# Binding a loop-rich site on an oxidoreductase

How does a small protein grip a surface made mostly of loops, where exposed backbone, greasy side chains and charges lie side by side? Covering a nonpolar group is usually rewarded, but a polar group stripped of water needs a new partner. That is the problem posed by our target, an NAD(P)H-dependent oxidoreductase from a Verrucomicrobiota bacterium.

Target sequence: MPYFLSITGSPTKFSKSGFLLRAIGSILEEREIPFRAIHALDLPPDEPDTRRVAAQFIADAIEQIESASGIVIVTPAHKESTPALLTSLLNLLPDGLFSGKPVLLFVTGGFPGHVAFLERSLSGLFYRLGTKTLAARVHIGTGSWIVVGDDRPRLSRAAEREVSRAFDLVLQVVRPEVGTKEKSEVGVRS

Starting minibinder, 64 residues: MSRPASEDDLAAFMLYFLDGLSVDQFIAQLERALAGDPTPEEREFFERMIAFVRRHGHEPRFRR

Backbone model:
């Protein structure tokens, strides 16, 4: 059974990235796909009094990634920098850890061009981790969100369709069986 | 049925989602969303949000 793991580079859990994770979780739940999240902000600093906890956090992250069928990177756009929290976590992971797994990149805020910039900035890191090509690149901008009444922000219908389509395409490869290399694709139609 | 967003809700949305965009860039993203076949509730939200930003977007509370 597929299992998806988010690695989130947001500096807070109540950011646009957090709203997106809940939306992704709902989309995957409707498809009966388990979804979990690791937050880069939870990685303790590399200092003597936190080093053991940081090592355990990384060991736990490695186990979760190894058992995941797909990796979902969620990070905010920053106009002048790469996402330091995200890169701090990813730099500690072993080479090839993402090999054979689809990786999706979701960027919140900013402009659509920030997705291409972040993909380019992270390409060497993704390549080292075993990802030559992202399975999806999605921009979640200001127009992707609506508020109705007192409710929390939620994705617009158009944004939800885009996110759902990205996952449905990936699930066509993953759901019939993990690592579809030798068999005809038998996909779930979206 | 949900009620239309209040002016306080629109202000909070702008503070939260302006996110380093200029007012014109913010409006452009909302206009693109309007062109994307929104539901009636979404259309109302985006139209009200654009009107709010045009009226209030230069106020000090919305500077970065």
């Amino acid at each position: 059974m597929p299992y998806f793991l988010s690695i989130t580079g947001s500096p807070t859990k109540f950011s646009k990235s957090g709203f997106l994770l809940r939306a992704i979780g709902s989309i995957l739940e409707e498809r009966e796909i388990p979804f979990r999240a690791i937050h880069a902000l939870d990685l303790p600093p590399d200092e003597p009094d936190t080093r053991r906890v940081a090592a355990q956090f990384i060991a736990d992250a490695i186990e979760q990634i190894e058992s995941a069928s797909g990796i979902v990177i969620v990070t905010p756009a920053h106009k002048e920098s790469t996402p330091a929290l995200l890169t701090s976590l990813l730099n500690l992971l072993p080479d090839g850890l993402f090999s054979g797994k689809p990786v999706l990149l979701f960027v919140t805020g900013g402009f659509p061009g920030h997705v291409a910039f972040l993909e380019r900035s992270l390409s060497g890191l993704f390549y080292r981790l075993g990802t030559k090509t992202l399975a999806a690149r999605v921009h979640i901008g200001t127009g992707s969100w609506i508020v109705v009444g007192d409710d929390r922000p939620r994705l617009s219908r158009a944004a939800e369709r885009e996110v759902s389509r990205a996952f449905d395409l990936v699930l066509q490869v993953v759901r019939p069986e993990v690592g579809t290399k030798e068999k005809s694709e038998v996909g779930v139609r979206s | 049925m949900s009620r239309p967003a209040s002016e306080d809700d629109l202000a909070a949305f702008m503070l939260y989602f302006l996110d380093g965009l200029s007012v014109d860039q913010f409006i452009a993203q909302l206009e693109r969303a309007l062109a994307g076949d929104p539901t009636p509730e979404e259309r109302e939200f985006f139209e009200r949000m654009i009107a709010f930003v045009r009226r209030h977007g230069h106020e000090p509370r919305f500077r970065r």

Every structure and every effect on binding here is computed, not measured. Each mutant is built on the best design so far, the baseline, and compared with it.

## 1. Leucine 21 to asparagine

Leu21, in a binder loop, rests against the target's Gly110 and Phe111. Is a polar amide here good or bad for binding?

Result: Neither, by prediction, so the baseline stays. Asn21 trades that packing for a hydrogen bond to the Gly110 backbone. The exchange may be roughly even, though contacts also shift elsewhere.

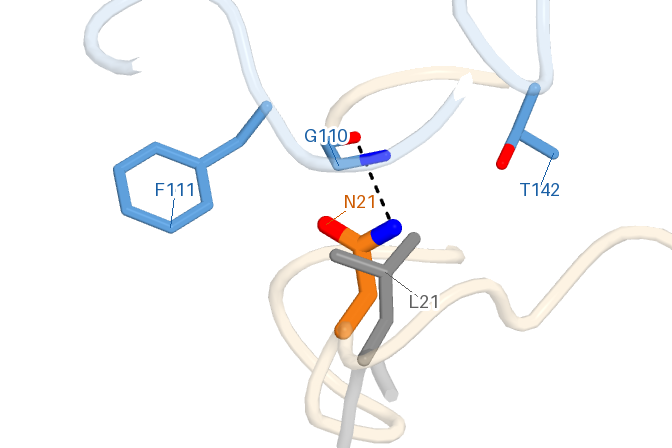
Leucine 21 to asparagine, with the old side chain gray, the new one orange, and target Gly110, Phe111 and Thr142 blue. Here and below, any dashes link polar atoms that lie close in one sampled model; some don't hold up in repeat predictions, and the text doesn't count them.

## 2. Glutamine 29 to leucine

Gln29, in the binder's second helix, lies against target Thr142 and hydrogen-bonds to the backbone of Gly110 and Thr142. How would you characterise the effect of leucine?

Result: Unfavourable; predicted binding suffers, and Gln29 stays. Leu29 still touches Thr142 but makes no hydrogen bonds, and binder Leu21 loses contact with Gly110. A nonpolar side chain probably suits this stretch of polar backbone poorly.

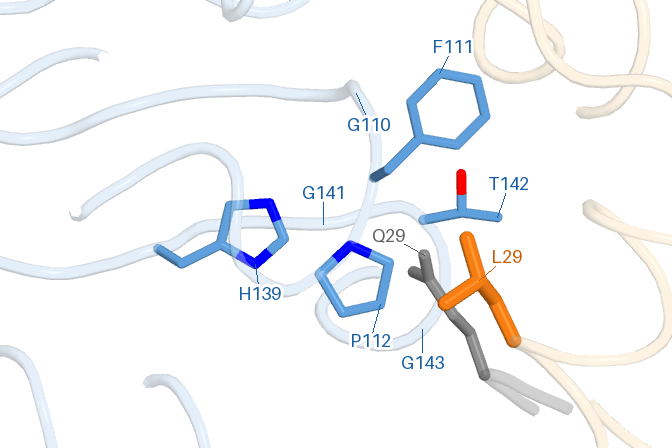
Glutamine 29 to leucine, near target Gly110, Thr142 and Gly143.

## 3. Aspartate 9 to glutamine

Asp9, in the binder's first helix, only grazes target Gly149. Would glutamine be a gain or a loss?

Result: A predicted gain, and this mutant becomes the baseline. Gln9 settles against target Val147 and hydrogen-bonds to the Gly149 backbone. Its extra carbon plausibly supplies the reach, and its neutral amide can donate hydrogen bonds as well as accept them.

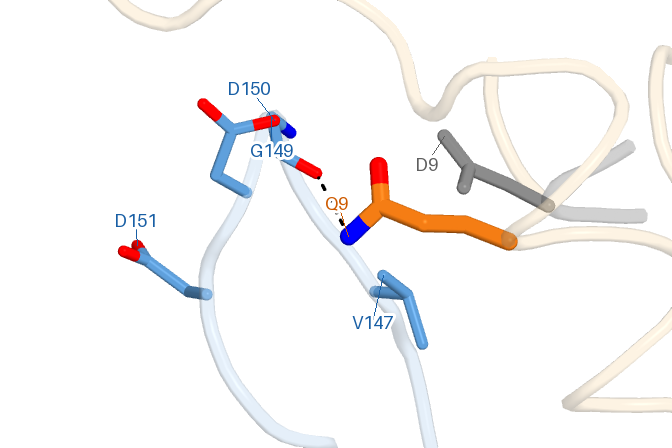
Aspartate 9 to glutamine, with target Val147, Gly149 and Asp150.

## 4. Phenylalanine 45 to aspartate

Phe45, in the binder's third helix, covers the target's Ile146 and Val147. Does aspartate weaken or strengthen the association?

Result: It greatly weakens the modelled association and is dropped. Asp45 touches only Ile146, and binder Ser2, Arg3 and Phe13 also lose contacts. The likely cause is that a small, charged group now faces a greasy patch that a broad ring had shielded.

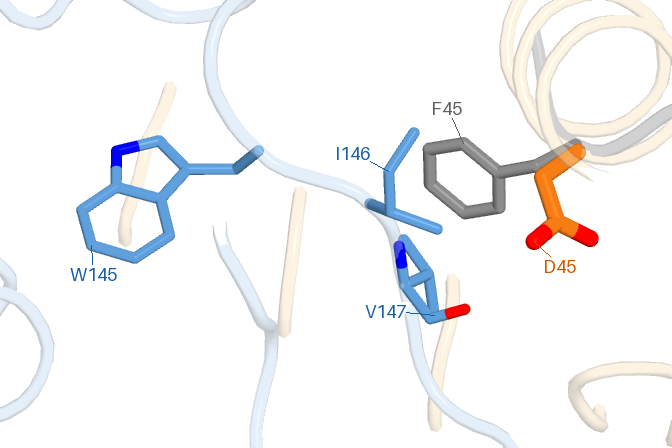
Phenylalanine 45 to aspartate, beside target Trp145, Ile146 and Val147.

## 5. Arginine 3 to leucine

Arg3, in the binder's opening loop, makes a backbone-to-backbone hydrogen bond with target Gly149. How should the leucine mutant rank against the baseline?

Result: Level in predicted binding, so Arg3 stays. Leu3 makes the same bond. A contact made through the main chain presumably cares little which side chain is attached.

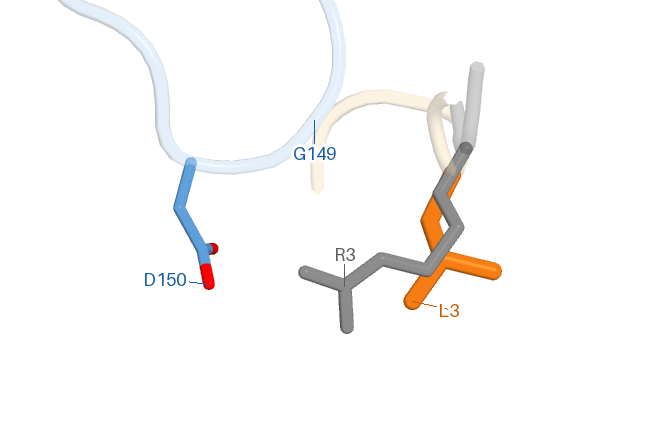
Arginine 3 to leucine, near target Gly149 and Asp150.

## 6. Phenylalanine 46 to aspartate

Phe46, in the binder's third helix, presses on target Gly143 and Ile146. In your view, is aspartate a gain or a loss?

Result: Seemingly a loss, as computed, and the baseline stands. Asp46 hardly reaches Ile146, and binder Leu30 leaves target Thr142. Binder Gln9 gains a hydrogen bond to the backbone of target Asp150, but this apparently cannot repay the lost nonpolar packing.

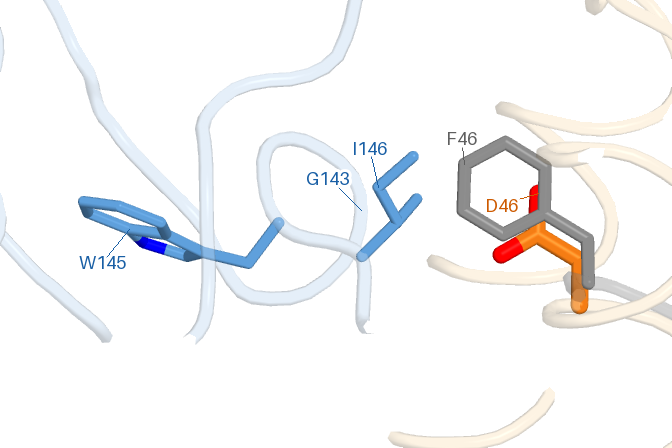
Phenylalanine 46 to aspartate, with target Gly143, Trp145 and Ile146.

## 7. Phenylalanine 17 to methionine

Phe17, in the binder's first helix, nestles among the target's Lys16, Phe19, Trp145 and Pro153, while its backbone hydrogen-bonds to Thr142. Is methionine good or bad here?

Result: Neither good nor bad in the prediction, and Phe17 remains. Met17 keeps all those partners, though binder Phe13 loses touch with Thr142. A flexible, sizeable hydrophobic chain seems able to stand in for the ring.

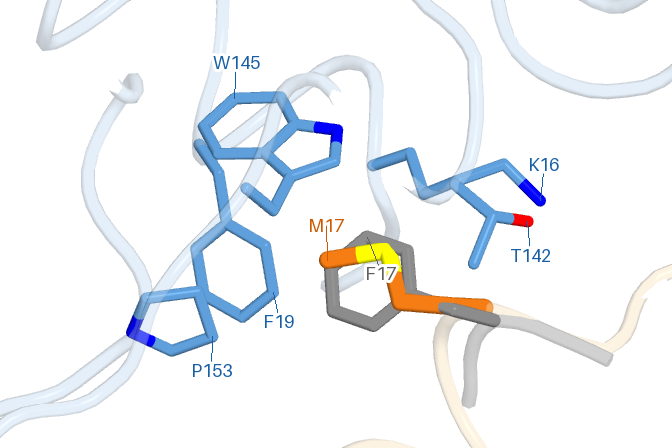
Phenylalanine 17 to methionine, among target Lys16, Phe19, Trp145 and Pro153.

## 8. Tyrosine 16 to glutamine

The binder's Tyr16, in the first helix, hydrogen-bonds to the target backbone at Phe14 and Ser15 and leans on Ser15, Lys16 and Phe19. What effect would you expect from glutamine?

Result: Favourable; predicted binding improves, and Gln16 joins Gln9 in the baseline. Yet Gln16 touches only target Phe19, and binder Ser2 loses contact with target Val148. The contacts do not explain this gain.

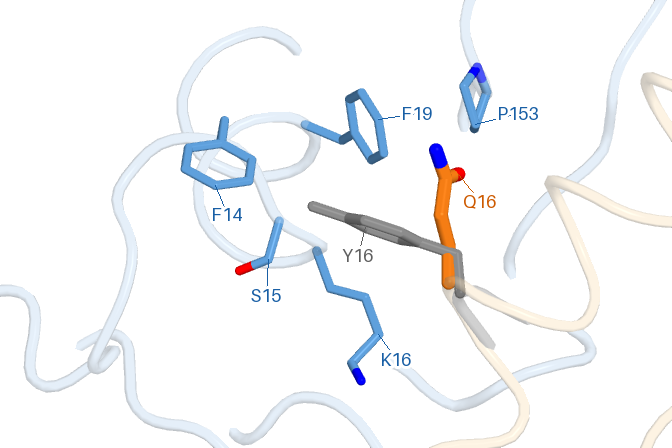
Tyrosine 16 to glutamine, near target Phe14, Ser15, Lys16 and Phe19.

## 9. Phenylalanine 46 to tyrosine

Return to binder Phe46, whose ring meets target Gly143 and Ile146. Would adding a hydroxyl be a gain or a loss?

Result: Neither one, as modelled, so we keep Phe46. Tyr46 stays against Ile146 and hydrogen-bonds to the Gly143 backbone. Set beside the aspartate mutant, this suggests that the ring's packing matters and the added bond offers little.

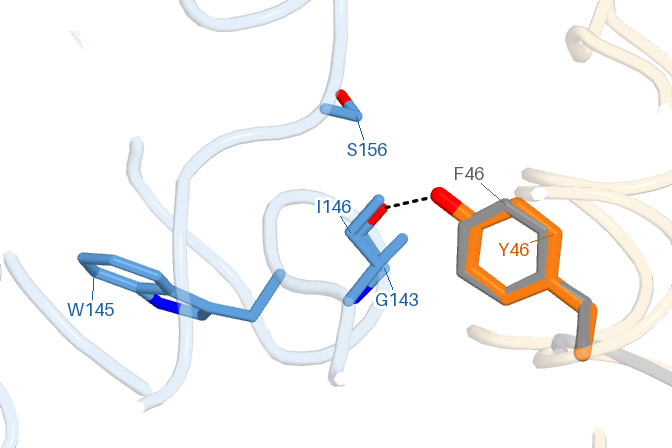
Phenylalanine 46 to tyrosine, beside target Gly143 and Ile146.

## 10. Leucine 21 to methionine

The binder's loop residue Leu21 sits against target Gly110 and Phe111. Does the longer, unbranched methionine weaken or strengthen the association?

Result: It is predicted to do neither, and Leu21 stays. Met21 holds Phe111 but lets go of Gly110. Since asparagine is also tolerated, this position appears undemanding.

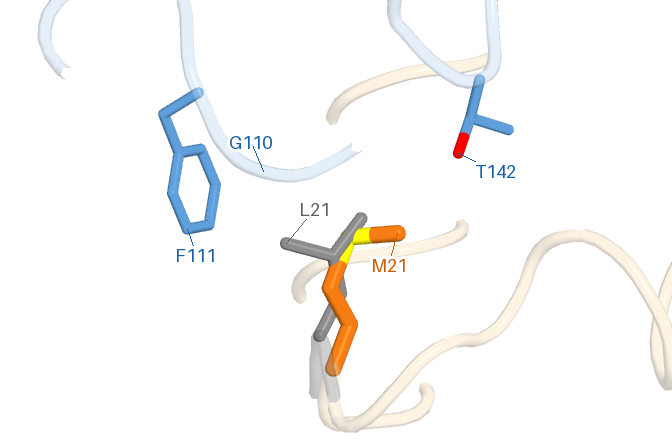
Leucine 21 to methionine, with target Gly110, Phe111 and Thr142.

## 11. Glutamate 42 to aspartate

Glu42, in the binder's third helix, touches target Ile146 and Ser156 and hydrogen-bonds to the Arg157 backbone. Where does the shorter acid rank?

Result: Level with the baseline in computed binding, and it is not adopted. Asp42 keeps the same contacts, so either acid seems long enough to reach.

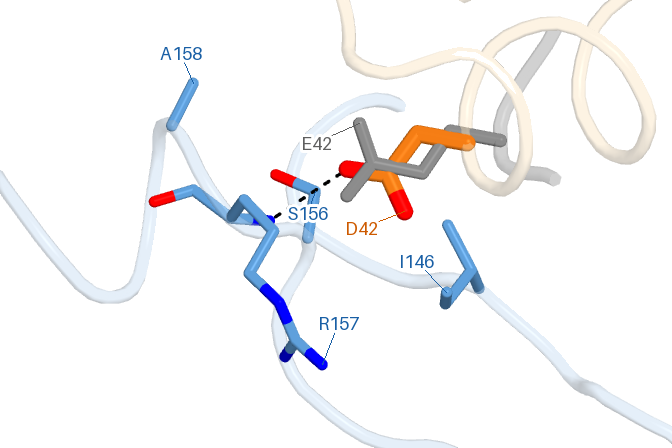
Glutamate 42 to aspartate, near target Ile146, Ser156 and Arg157.

## 12. Alanine 33 to leucine

Ala33, in the binder's second helix, sets its methyl group against target Gly143. Would you call a larger hydrophobic side chain a gain or a loss?

Result: Seemingly a large loss in predicted binding, and Ala33 stays. This mutant cannot be placed on the target with confidence, so there are no new contacts to trust. Perhaps the helix approaches the glycine so closely that leucine has no room.

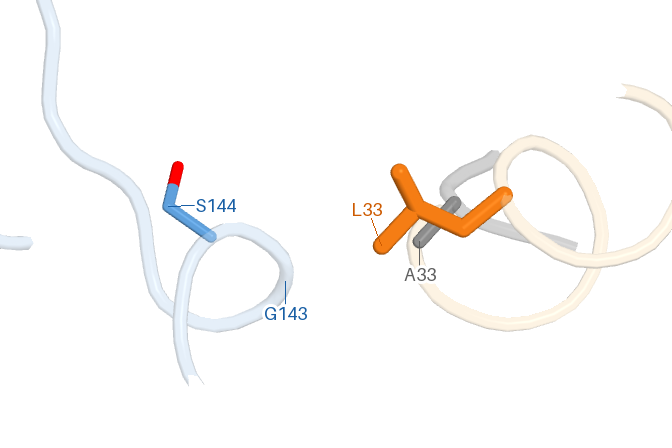
Alanine 33 to leucine, with target Gly143 and Ser144.

## 13. Glutamine 29 to glutamate

Binder Gln29 touches target Thr142 and bonds to the backbone there and at Gly110. How would you describe the effect of turning its amide into an acid?

Result: Neutral; predicted binding is essentially unaltered, and the baseline holds. Glu29 loses the hydrogen bonds and merely brushes target Thr142 and Gly143. Those bonds therefore look dispensable, and leucine's penalty may owe more to its greasiness or branched shape.

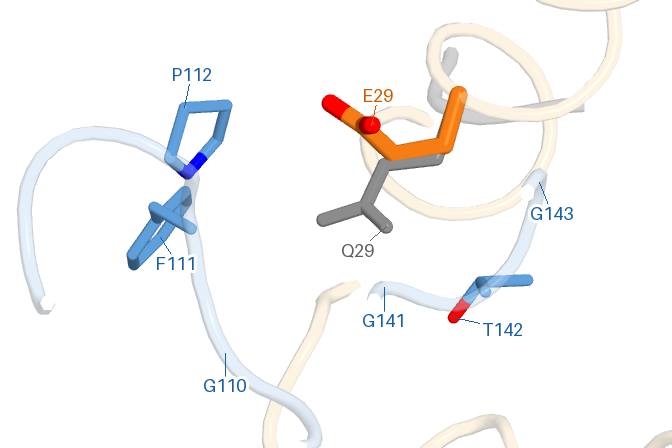
Glutamine 29 to glutamate, beside target Gly110, Thr142 and Gly143.

## 14. Phenylalanine 45 to valine

Binder Phe45 lies across target Ile146 and Val147. Is a smaller side chain that is still hydrophobic good or bad?

Result: Bad for predicted binding, so Phe45 remains. Val45 touches the same residues, but contacts rearrange around it: binder Gln9 comes off target Val147 and binder Glu41 off target Val148, while the binder's opening loop gains contacts. Valine probably offers too little surface to replace the ring.

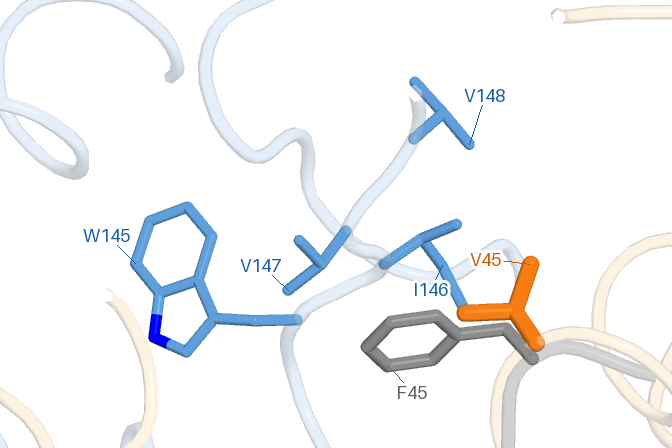
Phenylalanine 45 to valine, near target Ile146, Val147 and Val148.

## 15. Glutamate 41 to aspartate

Glu41, in the binder's third helix, rests on target Val148 and forms a salt bridge with Arg154. Would shortening it be a gain or a loss?

Result: Neither is predicted, and Glu41 stays. Asp41 loses the bridge and scarcely meets Val148. The bridge may be worth little, as is common where water competes for the charges.

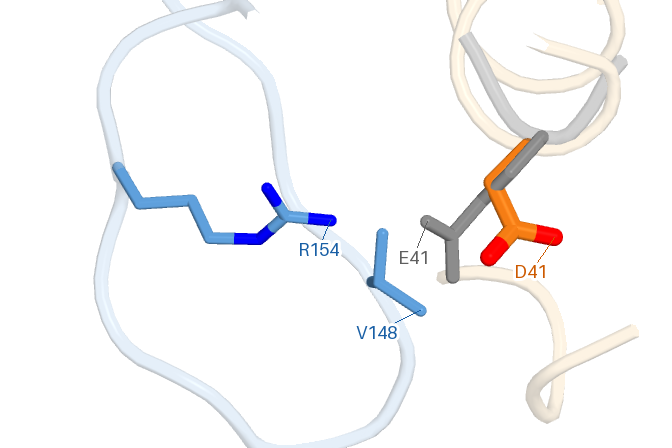
Glutamate 41 to aspartate, with target Val148 and Arg154.

## 16. Glutamate 41 to leucine

Now remove the charge from binder Glu41, the partner of target Val148 and Arg154. Does leucine weaken or strengthen the association?

Result: It does neither in the model, and the baseline is unchanged. Leu41 makes no bridge and only skims Val148. Position 41 appears to contribute little through either charge or packing.

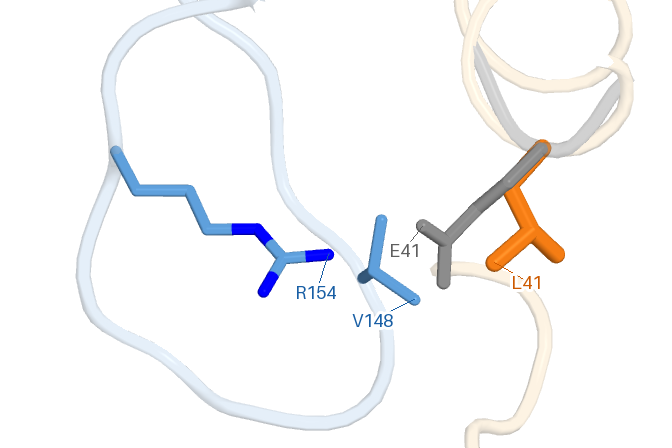
Glutamate 41 to leucine, beside target Val148 and Arg154.

## 17. Phenylalanine 45 to aspartate

This mutation returns on a baseline that now carries Gln16, with binder Phe45 still covering target Ile146 and Val147. How should it rank this time?

Result: Far below the baseline in predicted binding, and it is dropped again. Asp45 now touches target Ile146, Val147 and Val148 and hydrogen-bonds to the Val147 backbone, while binder Gln9 loses Val147. Touching a nonpolar patch is presumably little help when it means drawing a charge out of water.

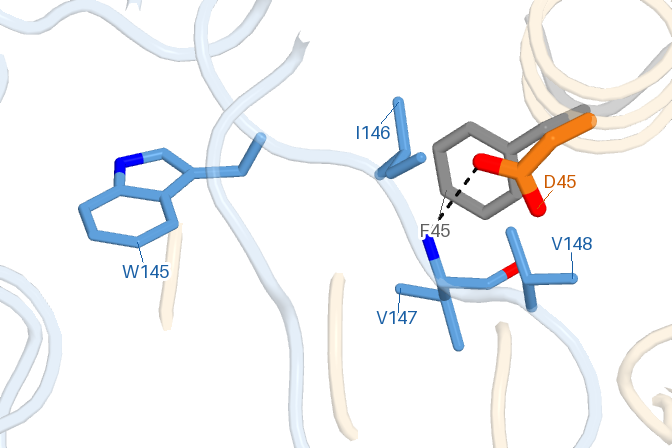
Phenylalanine 45 to aspartate, with target Trp145, Ile146, Val147 and Val148.

## 18. Phenylalanine 13 to valine

Phe13, in the binder's first helix, spans the target's Thr142, Trp145 and Val147. What is your view of valine, gain or loss?

Result: Seemingly a heavy loss, by prediction, so Phe13 stays. Val13 reaches only Val147. Other mutants lose the contact between Phe13 and Thr142 without penalty, which points to the missing bulk against Trp145 as the likelier cause.

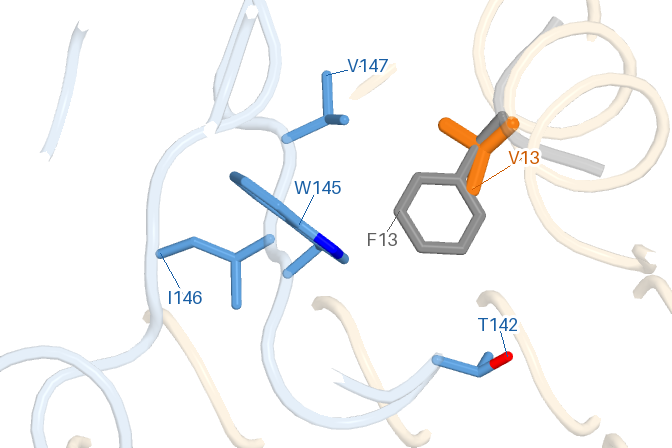
Phenylalanine 13 to valine, near target Thr142, Trp145 and Val147.

## What the target asks of a binder

The best design carries aspartate 9 to glutamine and tyrosine 16 to glutamine. It is predicted to bind better than the start, with a confidently modelled interface.

Final sequence: MSRPASEDQLAAFMLQFLDGLSVDQFIAQLERALAGDPTPEEREFFERMIAFVRRHGHEPRFRR

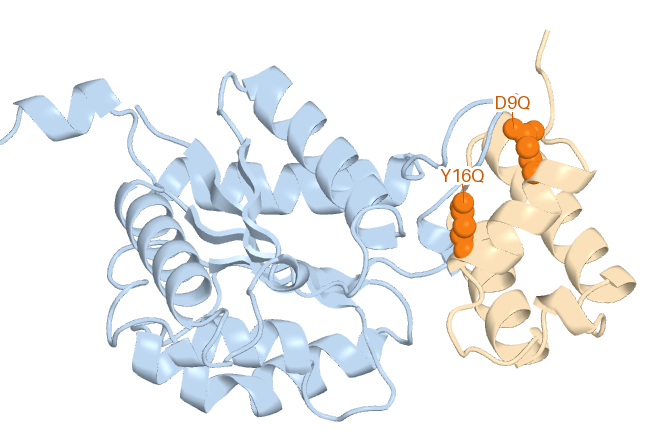
The final complex, with the target pale blue, the binder pale orange, and side chains that differ from the start as orange spheres.

The predictions favour large hydrophobic side chains against the target loop from Thr142 to Val147, with binder Phe13, Phe45 and Phe46 appearing to carry the interface. Position 46 also accepts tyrosine, and the well-packed position 17 accepts methionine. Alanine is preferred at 33, facing target Gly143. Glutamine is favoured at 9, where it reaches the target backbone, and at 16, for reasons the contacts leave open.

Binder position 29 seems to want a polar side chain, while 3, 21, 41 and 42 tolerate the mutations tried. What the predictions disfavour is shrinking the rings at 13 or 45 to valine, placing aspartate at 45 or 46, and putting leucine at 29 or 33.